A lone tryptophan, set in a loop beside a run of helices, was the most distinctive residue of the site. It belonged to our target, a YdhG-like domain-containing protein from Micrococcaceae. The structures and binding effects I describe all came from computation, and none should be taken as an experimental finding.

The target sequence was: MSVKQPAMSPSEMPVAEVLSRAPGTRRDEAEQLLALFQEITGLPPVVWAERIIGFGDYEYRYDSGHSGHAPLMAFAPGSAKHTIYLQSDFAVKWPELLGALGPHKASKACLYLGRLSKVNLEALRELLAASYALALTEAGQ

The starting binder, a nanobody numbered sequentially along its chain, was: DVQLVESGGGLVQPGGSLRLSCAASESISILWTMAWYRQGPGEQRELVAVILPFDDTKYADSVKGRFTISRDNAKNMVYLLMSNLRPEDTAVYYCNRIANRPWGQGTQVTVSS

Predicted structure:
Amino acid sequence: MSVKQPAMSPSEMPVAEVLSRAPGTRRDEAEQLLALFQEITGLPPVVWAERIIGFGDYEYRYDSGHSGHAPLMAFAPGSAKHTIYLQSDFAVKWPELLGALGPHKASKACLYLGRLSKVNLEALRELLAASYALALTEAGQ
Amino acid sequence: DVQLVESGGGLVQPGGSLRLSCAASESISILWTMAWYRQGPGEQRELVAVILPFDDTKYADSVKGRFTISRDNAKNMVYLLMSNLRPEDTAVYYCNRIANRPWGQGTQVTVSS
Repeated sequence: MSVKQPAMSPSEMPVAEVLSRAPGTRRDEAEQLLALFQEITGLPPVVWAERIIGFGDYEYRYDSGHSGHAPLMAFAPGSAKHTIYLQSDFAVKWPELLGALGPHKASKACLYLGRLSKVNLEALRELLAASYALALTEAGQ
Repeated sequence: DVQLVESGGGLVQPGGSLRLSCAASESISILWTMAWYRQGPGEQRELVAVILPFDDTKYADSVKGRFTISRDNAKNMVYLLMSNLRPEDTAVYYCNRIANRPWGQGTQVTVSS
């Protein structure tokens, strides 16, 4: 899958290094997301592409026969917004959860959140749970 | 956290059928993701069936076409209908809401000729 996956393999970069880049309240929000993702997945966080905090690791194959790896679910904290990487077409699959979420933008595989204080965290939790469960079944785990 | 109690397991011959039940301590939301897992002796717990928001379902390859997950939100119940059972399906079966921390005791299914 050429556009929905982090570009790189997992690394040994400390998660704290990625979190320390987020200014002010964005760091607190990133820590909230970290805790929520750990709760949903039960997996340790791993840094991908020096900026993406991923959970799980699954192999996928290109039509060419080459393979790659991706986390089952991930987020990237940012200064202007947080990016959450979810199963493709999540907004089409779960429109009611998106409708309950509060302010956001969505693409095919990315959810963008501004301020977490404006987000319905229960809706976010259920969206993450559904995406993670789907990822597990797609990965054969 | 919701408490979940599994039941309906037992001894069955290969090719047989069994329906497992999972009673929830509170009303089940149509928006919740619920799942059945199983764990054979000395094995890791594995996901076998998932019911996603608004009742879309997904299954592990090993059980596709043989198992059906469903729920009755009015009765606070999740079900796993297992058909054409095989000895390899022998395991303790667990029901859970995704991210719910406490696992129940499970229910034993034994498929023996």

That tryptophan, Trp94, lay near the target's Glu96 and Leu97. Alongside them, a helical stretch presented charged Glu122, Arg125 and Glu126, then small Ala129, Ala130 and Ala133, then Leu134, Leu136 and Thr137. Each candidate edited the binder and was compared with the baseline, the best design up to that point.

We began with p.Leu31Phe in CDR1, where leucine rested against the target's Leu97. Predicted affinity decreased. The ring reached the target's Glu96 as well as Leu97, but binder Val50 lost touch with target Thr137, so the extra bulk may have shifted the fit.

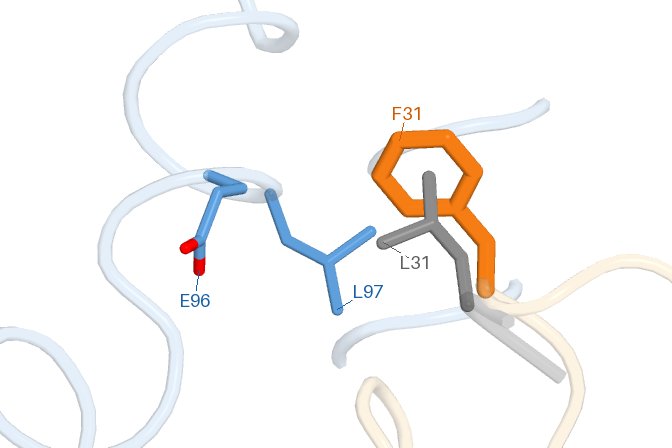
The p.Leu31Phe edit is shown near Glu96 and Leu97, with the old side chain gray, the new one orange and target residues blue. Throughout, dashed lines are the polar contacts of just the one model drawn; the description keeps to bonds found in a majority of the models.

Next came p.Pro53Gly, at a CDR2 proline nestled against the target's Trp94 and Ala130. This was expected to reduce affinity greatly. No reliable binding pose emerged. Glycine gives up both proline's nonpolar ring and its backbone rigidity, and either could have mattered.

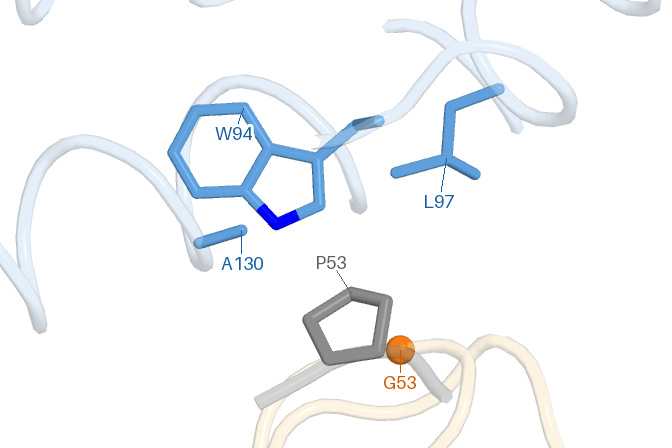
The p.Pro53Gly edit is shown with target Trp94, Leu97 and Ala130.

With p.Pro53Glu, that same proline beside target Trp94 and Ala130 became an acid. Predicted affinity decreased sharply, and the placement of the binder was again uncertain. Besides losing the ring, this edit probably brought charge into a nonpolar spot near the target's acidic Glu96.

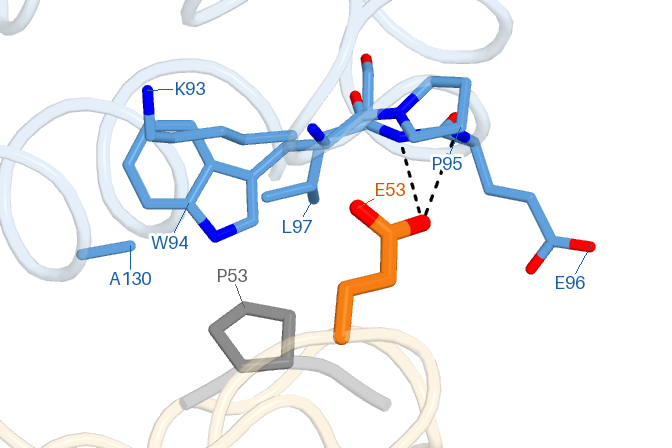
The p.Pro53Glu edit is shown with target residues including Trp94, Glu96 and Ala130.

In CDR3, p.Arg97His replaced an arginine that formed a salt bridge with the target's Glu126. The edit was expected to reduce affinity. Histidine still hydrogen-bonded to Glu126, while packing rearranged elsewhere, with binder Ile98 leaving target Ala133 for Ile40. A shorter, mostly neutral side chain was presumably a poor substitute for a full charge.

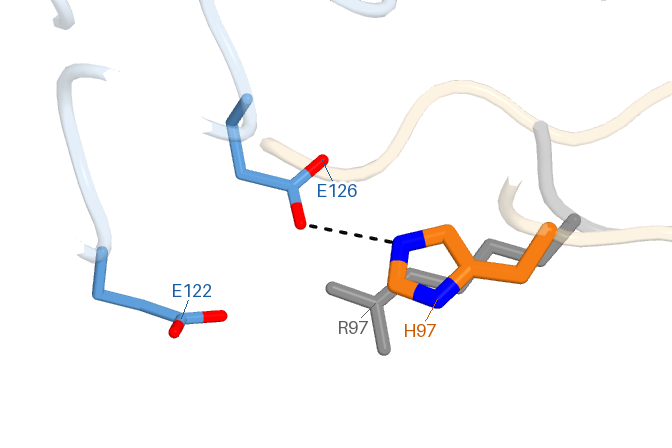
The p.Arg97His edit is shown with target Glu122 and Glu126.

The candidate p.Thr33Trp/p.Phe54Arg/p.Ala99Arg altered all three CDRs, at residues that touched the target's Ala130, Glu96 and Ile40, respectively. A large decrease in predicted affinity followed, with no trustworthy pose. Tryptophan may have crowded the helix, but no single edit could be blamed.

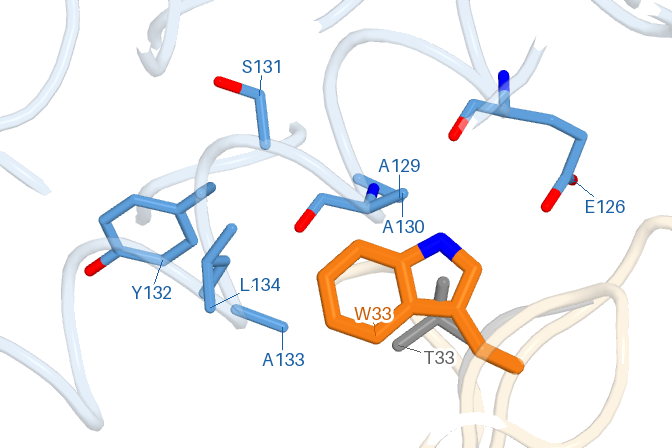
The p.Thr33Trp edit is shown near target Glu126, Ala129, Ala130 and Ala133, with the variant laid onto the earlier design's pose.

Then p.Ile98Pro changed a CDR3 residue lying across the target's Ala129 and Ala133. It was expected to reduce affinity severely, and the complex could not be modelled with confidence. Small alanines leave room for a branched hydrocarbon, and proline probably covered them poorly while also constraining the loop.

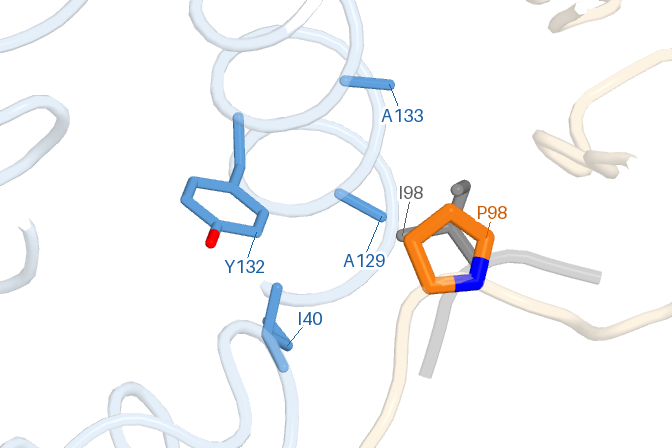
The p.Ile98Pro edit is shown with target Ile40, Ala129, Tyr132 and Ala133.

Back in CDR2, p.Lys58Ser shortened a lysine that leaned on the target's Leu134 and Thr137. Predicted affinity increased, and this candidate became the baseline. Serine gave up Leu134 but stayed against Thr137 and hydrogen-bonded to it. A compact hydroxyl seemed to suit that threonine better than a long, flexible cation.

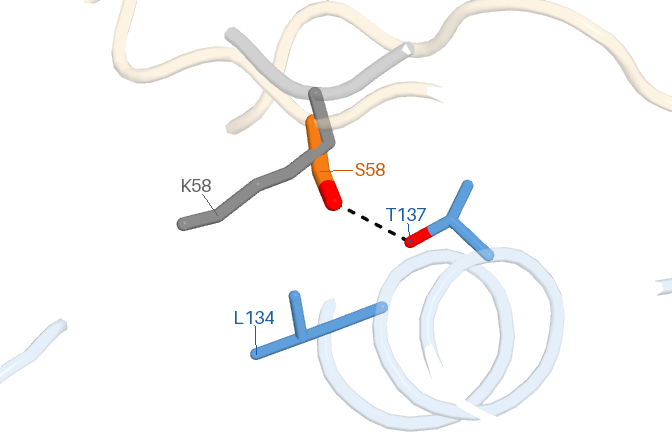
The p.Lys58Ser edit is shown with target Leu134 and Thr137.

In p.Phe54Leu/p.Tyr59Trp/p.Ile98Thr, the outgoing phenylalanine touched target Glu96, the tyrosine grazed Thr137, and the isoleucine covered Ala129 and Ala133. Together, the edits were expected to reduce affinity substantially. The new leucine and tryptophan kept much the same contacts, but threonine only brushed the target's Arg125 and Ala129. Binder Val50 and Ala99 also lost their packing, although Trp32 settled against target Glu126. Poorer coverage of the alanines was a plausible cause, though it was not isolated.

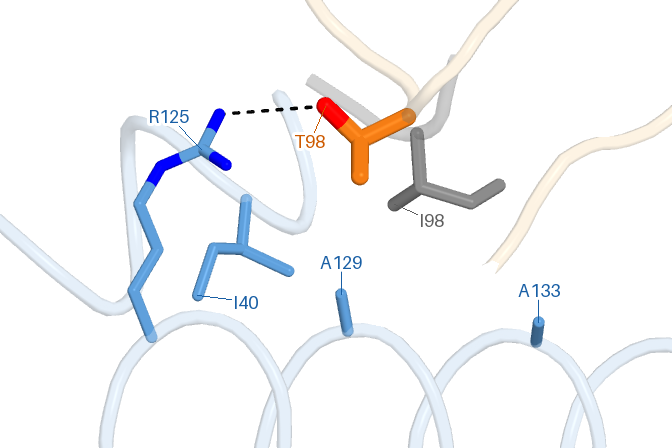
The p.Ile98Thr edit is shown with target Ile40, Arg125, Ala129 and Ala133.

The edit p.Ile30Arg concerned a CDR1 residue with no lasting hold on the target. It was expected to enhance affinity and was carried forward alongside Ser58. Arginine formed a salt bridge with target Glu96, while binder Leu31 gained contact with Glu96 and binder Phe54 with target Pro95. The likely benefit was a long, positive side chain reaching an acid at the edge of the site.

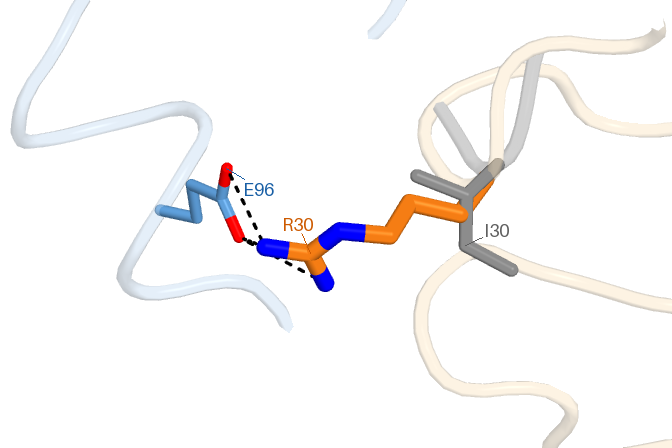
The p.Ile30Arg edit is shown with target Glu96.

We then had p.Trp32Tyr/p.Pro53Arg/p.Tyr59Thr. The tryptophan and tyrosine had only skimmed the target's Glu126 and Thr137, respectively, while the proline sat against Trp94 and Ala130. Predicted affinity decreased steeply, and no dependable pose was found. Losing the proline might have been enough, given the earlier single edits, but the other changes could have contributed.

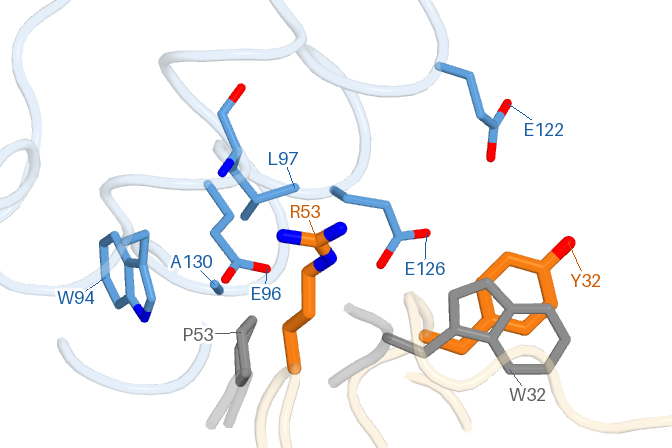
The p.Pro53Arg and p.Trp32Tyr edits are shown with target residues including Trp94, Glu126 and Ala130.

The reversion p.Ser58Lys removed the serine that hydrogen-bonded to the target's Thr137. Here predicted affinity decreased. Lysine again lay against target Leu134 and Thr137, and the binder's framework Leu47 gained contact with target Leu136. That added packing apparently did not make up for the hydrogen bond.

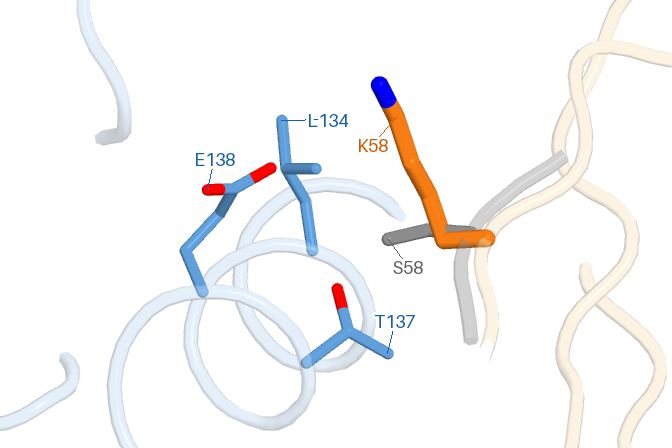
The p.Ser58Lys edit is shown with target Leu134, Thr137 and Glu138.

The edit p.Leu31Phe returned on the newer baseline, where leucine touched both Glu96 and Leu97 of the target. Predicted affinity was essentially unchanged, and leucine stayed. The ring kept the same partners, while binder Phe54 lost target Pro95. The earlier penalty therefore seemed to depend on context, though the ring helped in neither setting.

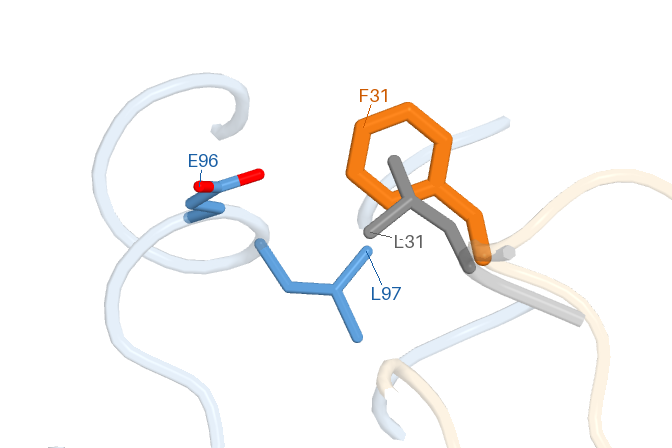
The p.Leu31Phe edit is shown on the newer baseline with target Glu96 and Leu97.

With p.Thr33Val, a methyl replaced the hydroxyl of a CDR1 residue that abutted the target's Ala130. This was expected to reduce affinity markedly. Yet valine touched target Ala129 and Ala130 and made a hydrogen bond to Glu126 involving the backbone. Those contacts did not explain the result; perhaps the hydroxyl had supported the loop's shape.

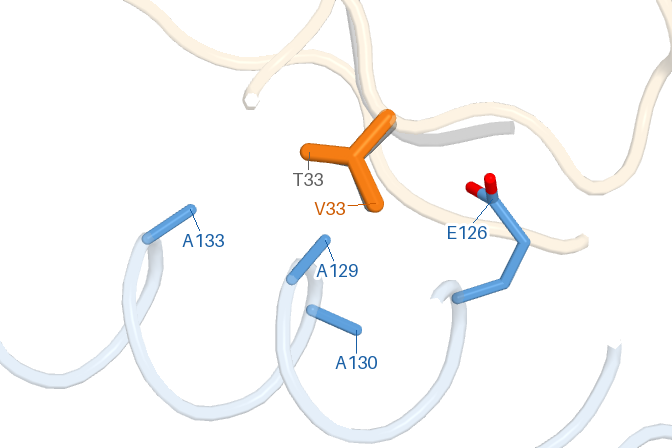
The p.Thr33Val edit is shown with target Glu126, Ala129, Ala130 and Ala133.

In CDR3, p.Asn100Leu replaced an asparagine that had no consistent target partner. Predicted affinity decreased. Leucine lay against the target's Glu39, with a hydrogen bond between their backbones, and binder Leu47 gained target Leu136. However, binder Ala99 lost target Ile40, and a greasy side chain beside an acid may have been a poor exchange.

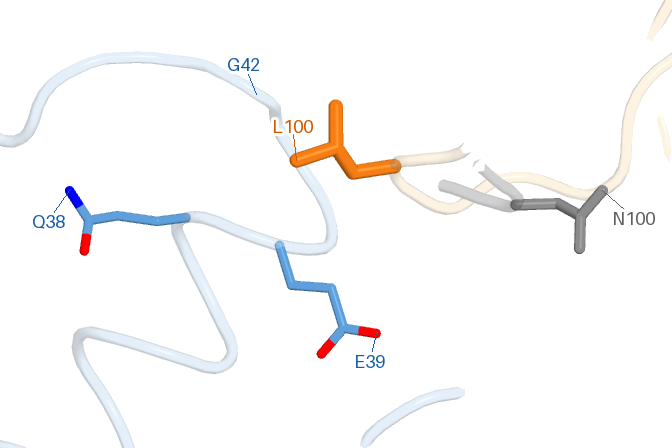
The p.Asn100Leu edit is shown with target Gln38, Glu39 and Gly42, with the old binder laid onto the new pose.

The edit p.Phe54Trp enlarged a CDR2 ring that rested on the target's Pro95 and Glu96. Predicted affinity held about level, so the baseline stood. Tryptophan stayed against Glu96 and hydrogen-bonded to it but no longer packed against Pro95, and those changes may have cancelled out.

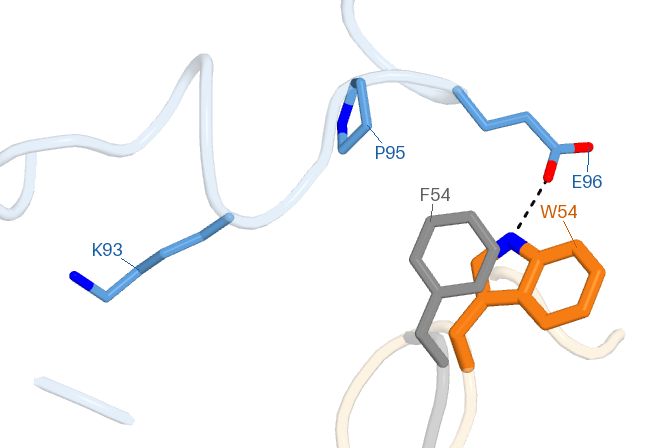
The p.Phe54Trp edit is shown with target Lys93, Pro95 and Glu96.

In p.Leu52Phe/p.Phe54Gly/p.Ala99Gly, the outgoing CDR2 leucine touched target Trp94 and Ala130, the phenylalanine touched Pro95 and Glu96, and the CDR3 alanine touched Ile40. The combination was expected to enhance affinity and became the baseline. The new Phe52 spanned the target's Trp94, Ala130 and Leu134, while binder Pro53 lost Ala130. Gly54 made no stable contact, and Gly99 formed a backbone hydrogen bond with target Arg125. The ring may have filled the nonpolar patch better as the glycines let the loops adjust, but the credit could not be divided.

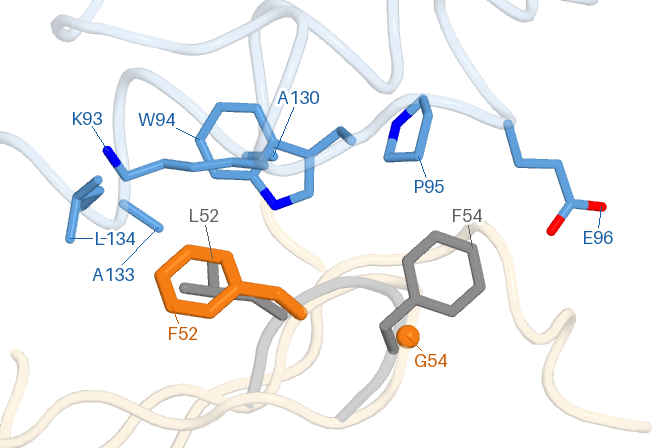
The p.Leu52Phe and p.Phe54Gly edits are shown with target residues including Trp94, Glu96, Ala130 and Leu134.

That candidate was the best overall, carrying p.Ile30Arg/p.Leu52Phe/p.Phe54Gly/p.Lys58Ser/p.Ala99Gly. Its interface was modelled confidently, and its predicted affinity was far above that of the starting nanobody.

Its sequence was: DVQLVESGGGLVQPGGSLRLSCAASESISRLWTMAWYRQGPGEQRELVAVIFPGDDTSYADSVKGRFTISRDNAKNMVYLLMSNLRPEDTAVYYCNRIGNRPWGQGTQVTVSS

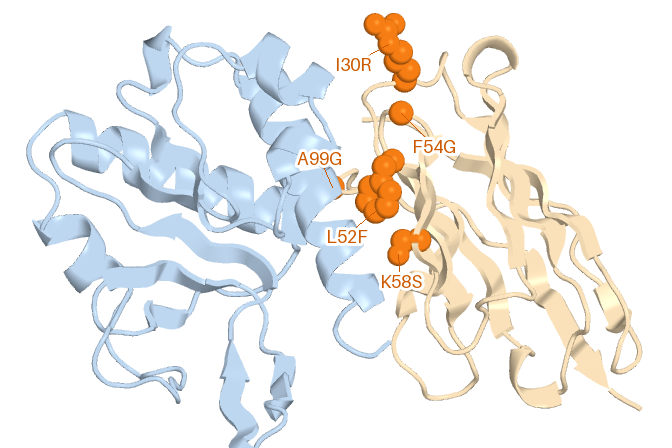
The final complex is shown with the target pale blue, the binder pale orange and the side chains that differ from the start as orange spheres.

So what did this target want from a binder? The predictions favored a nonpolar core, with binder Pro53 against target Trp94, Ile98 over the target's Ala129 and Ala133, and Thr33 retained beside target Ala130. Binder Leu31 sufficed for target Leu97. Phe52 was favored as part of a package with glycines at positions 54 and 99, which suggested that a ring at 54 was dispensable.

Around that core, the predictions favored matched polar partners: binder Arg30 for target Glu96, Ser58 for target Thr137, and Arg97 for the target's Glu122 and Glu126, despite the like charge of nearby Arg125. They argued against replacing the binder's Pro53, weakening the charge at 97, restoring lysine at 58, or placing valine at 33, proline at 98 or leucine at 100. Extra contacts alone did not reliably increase predicted affinity.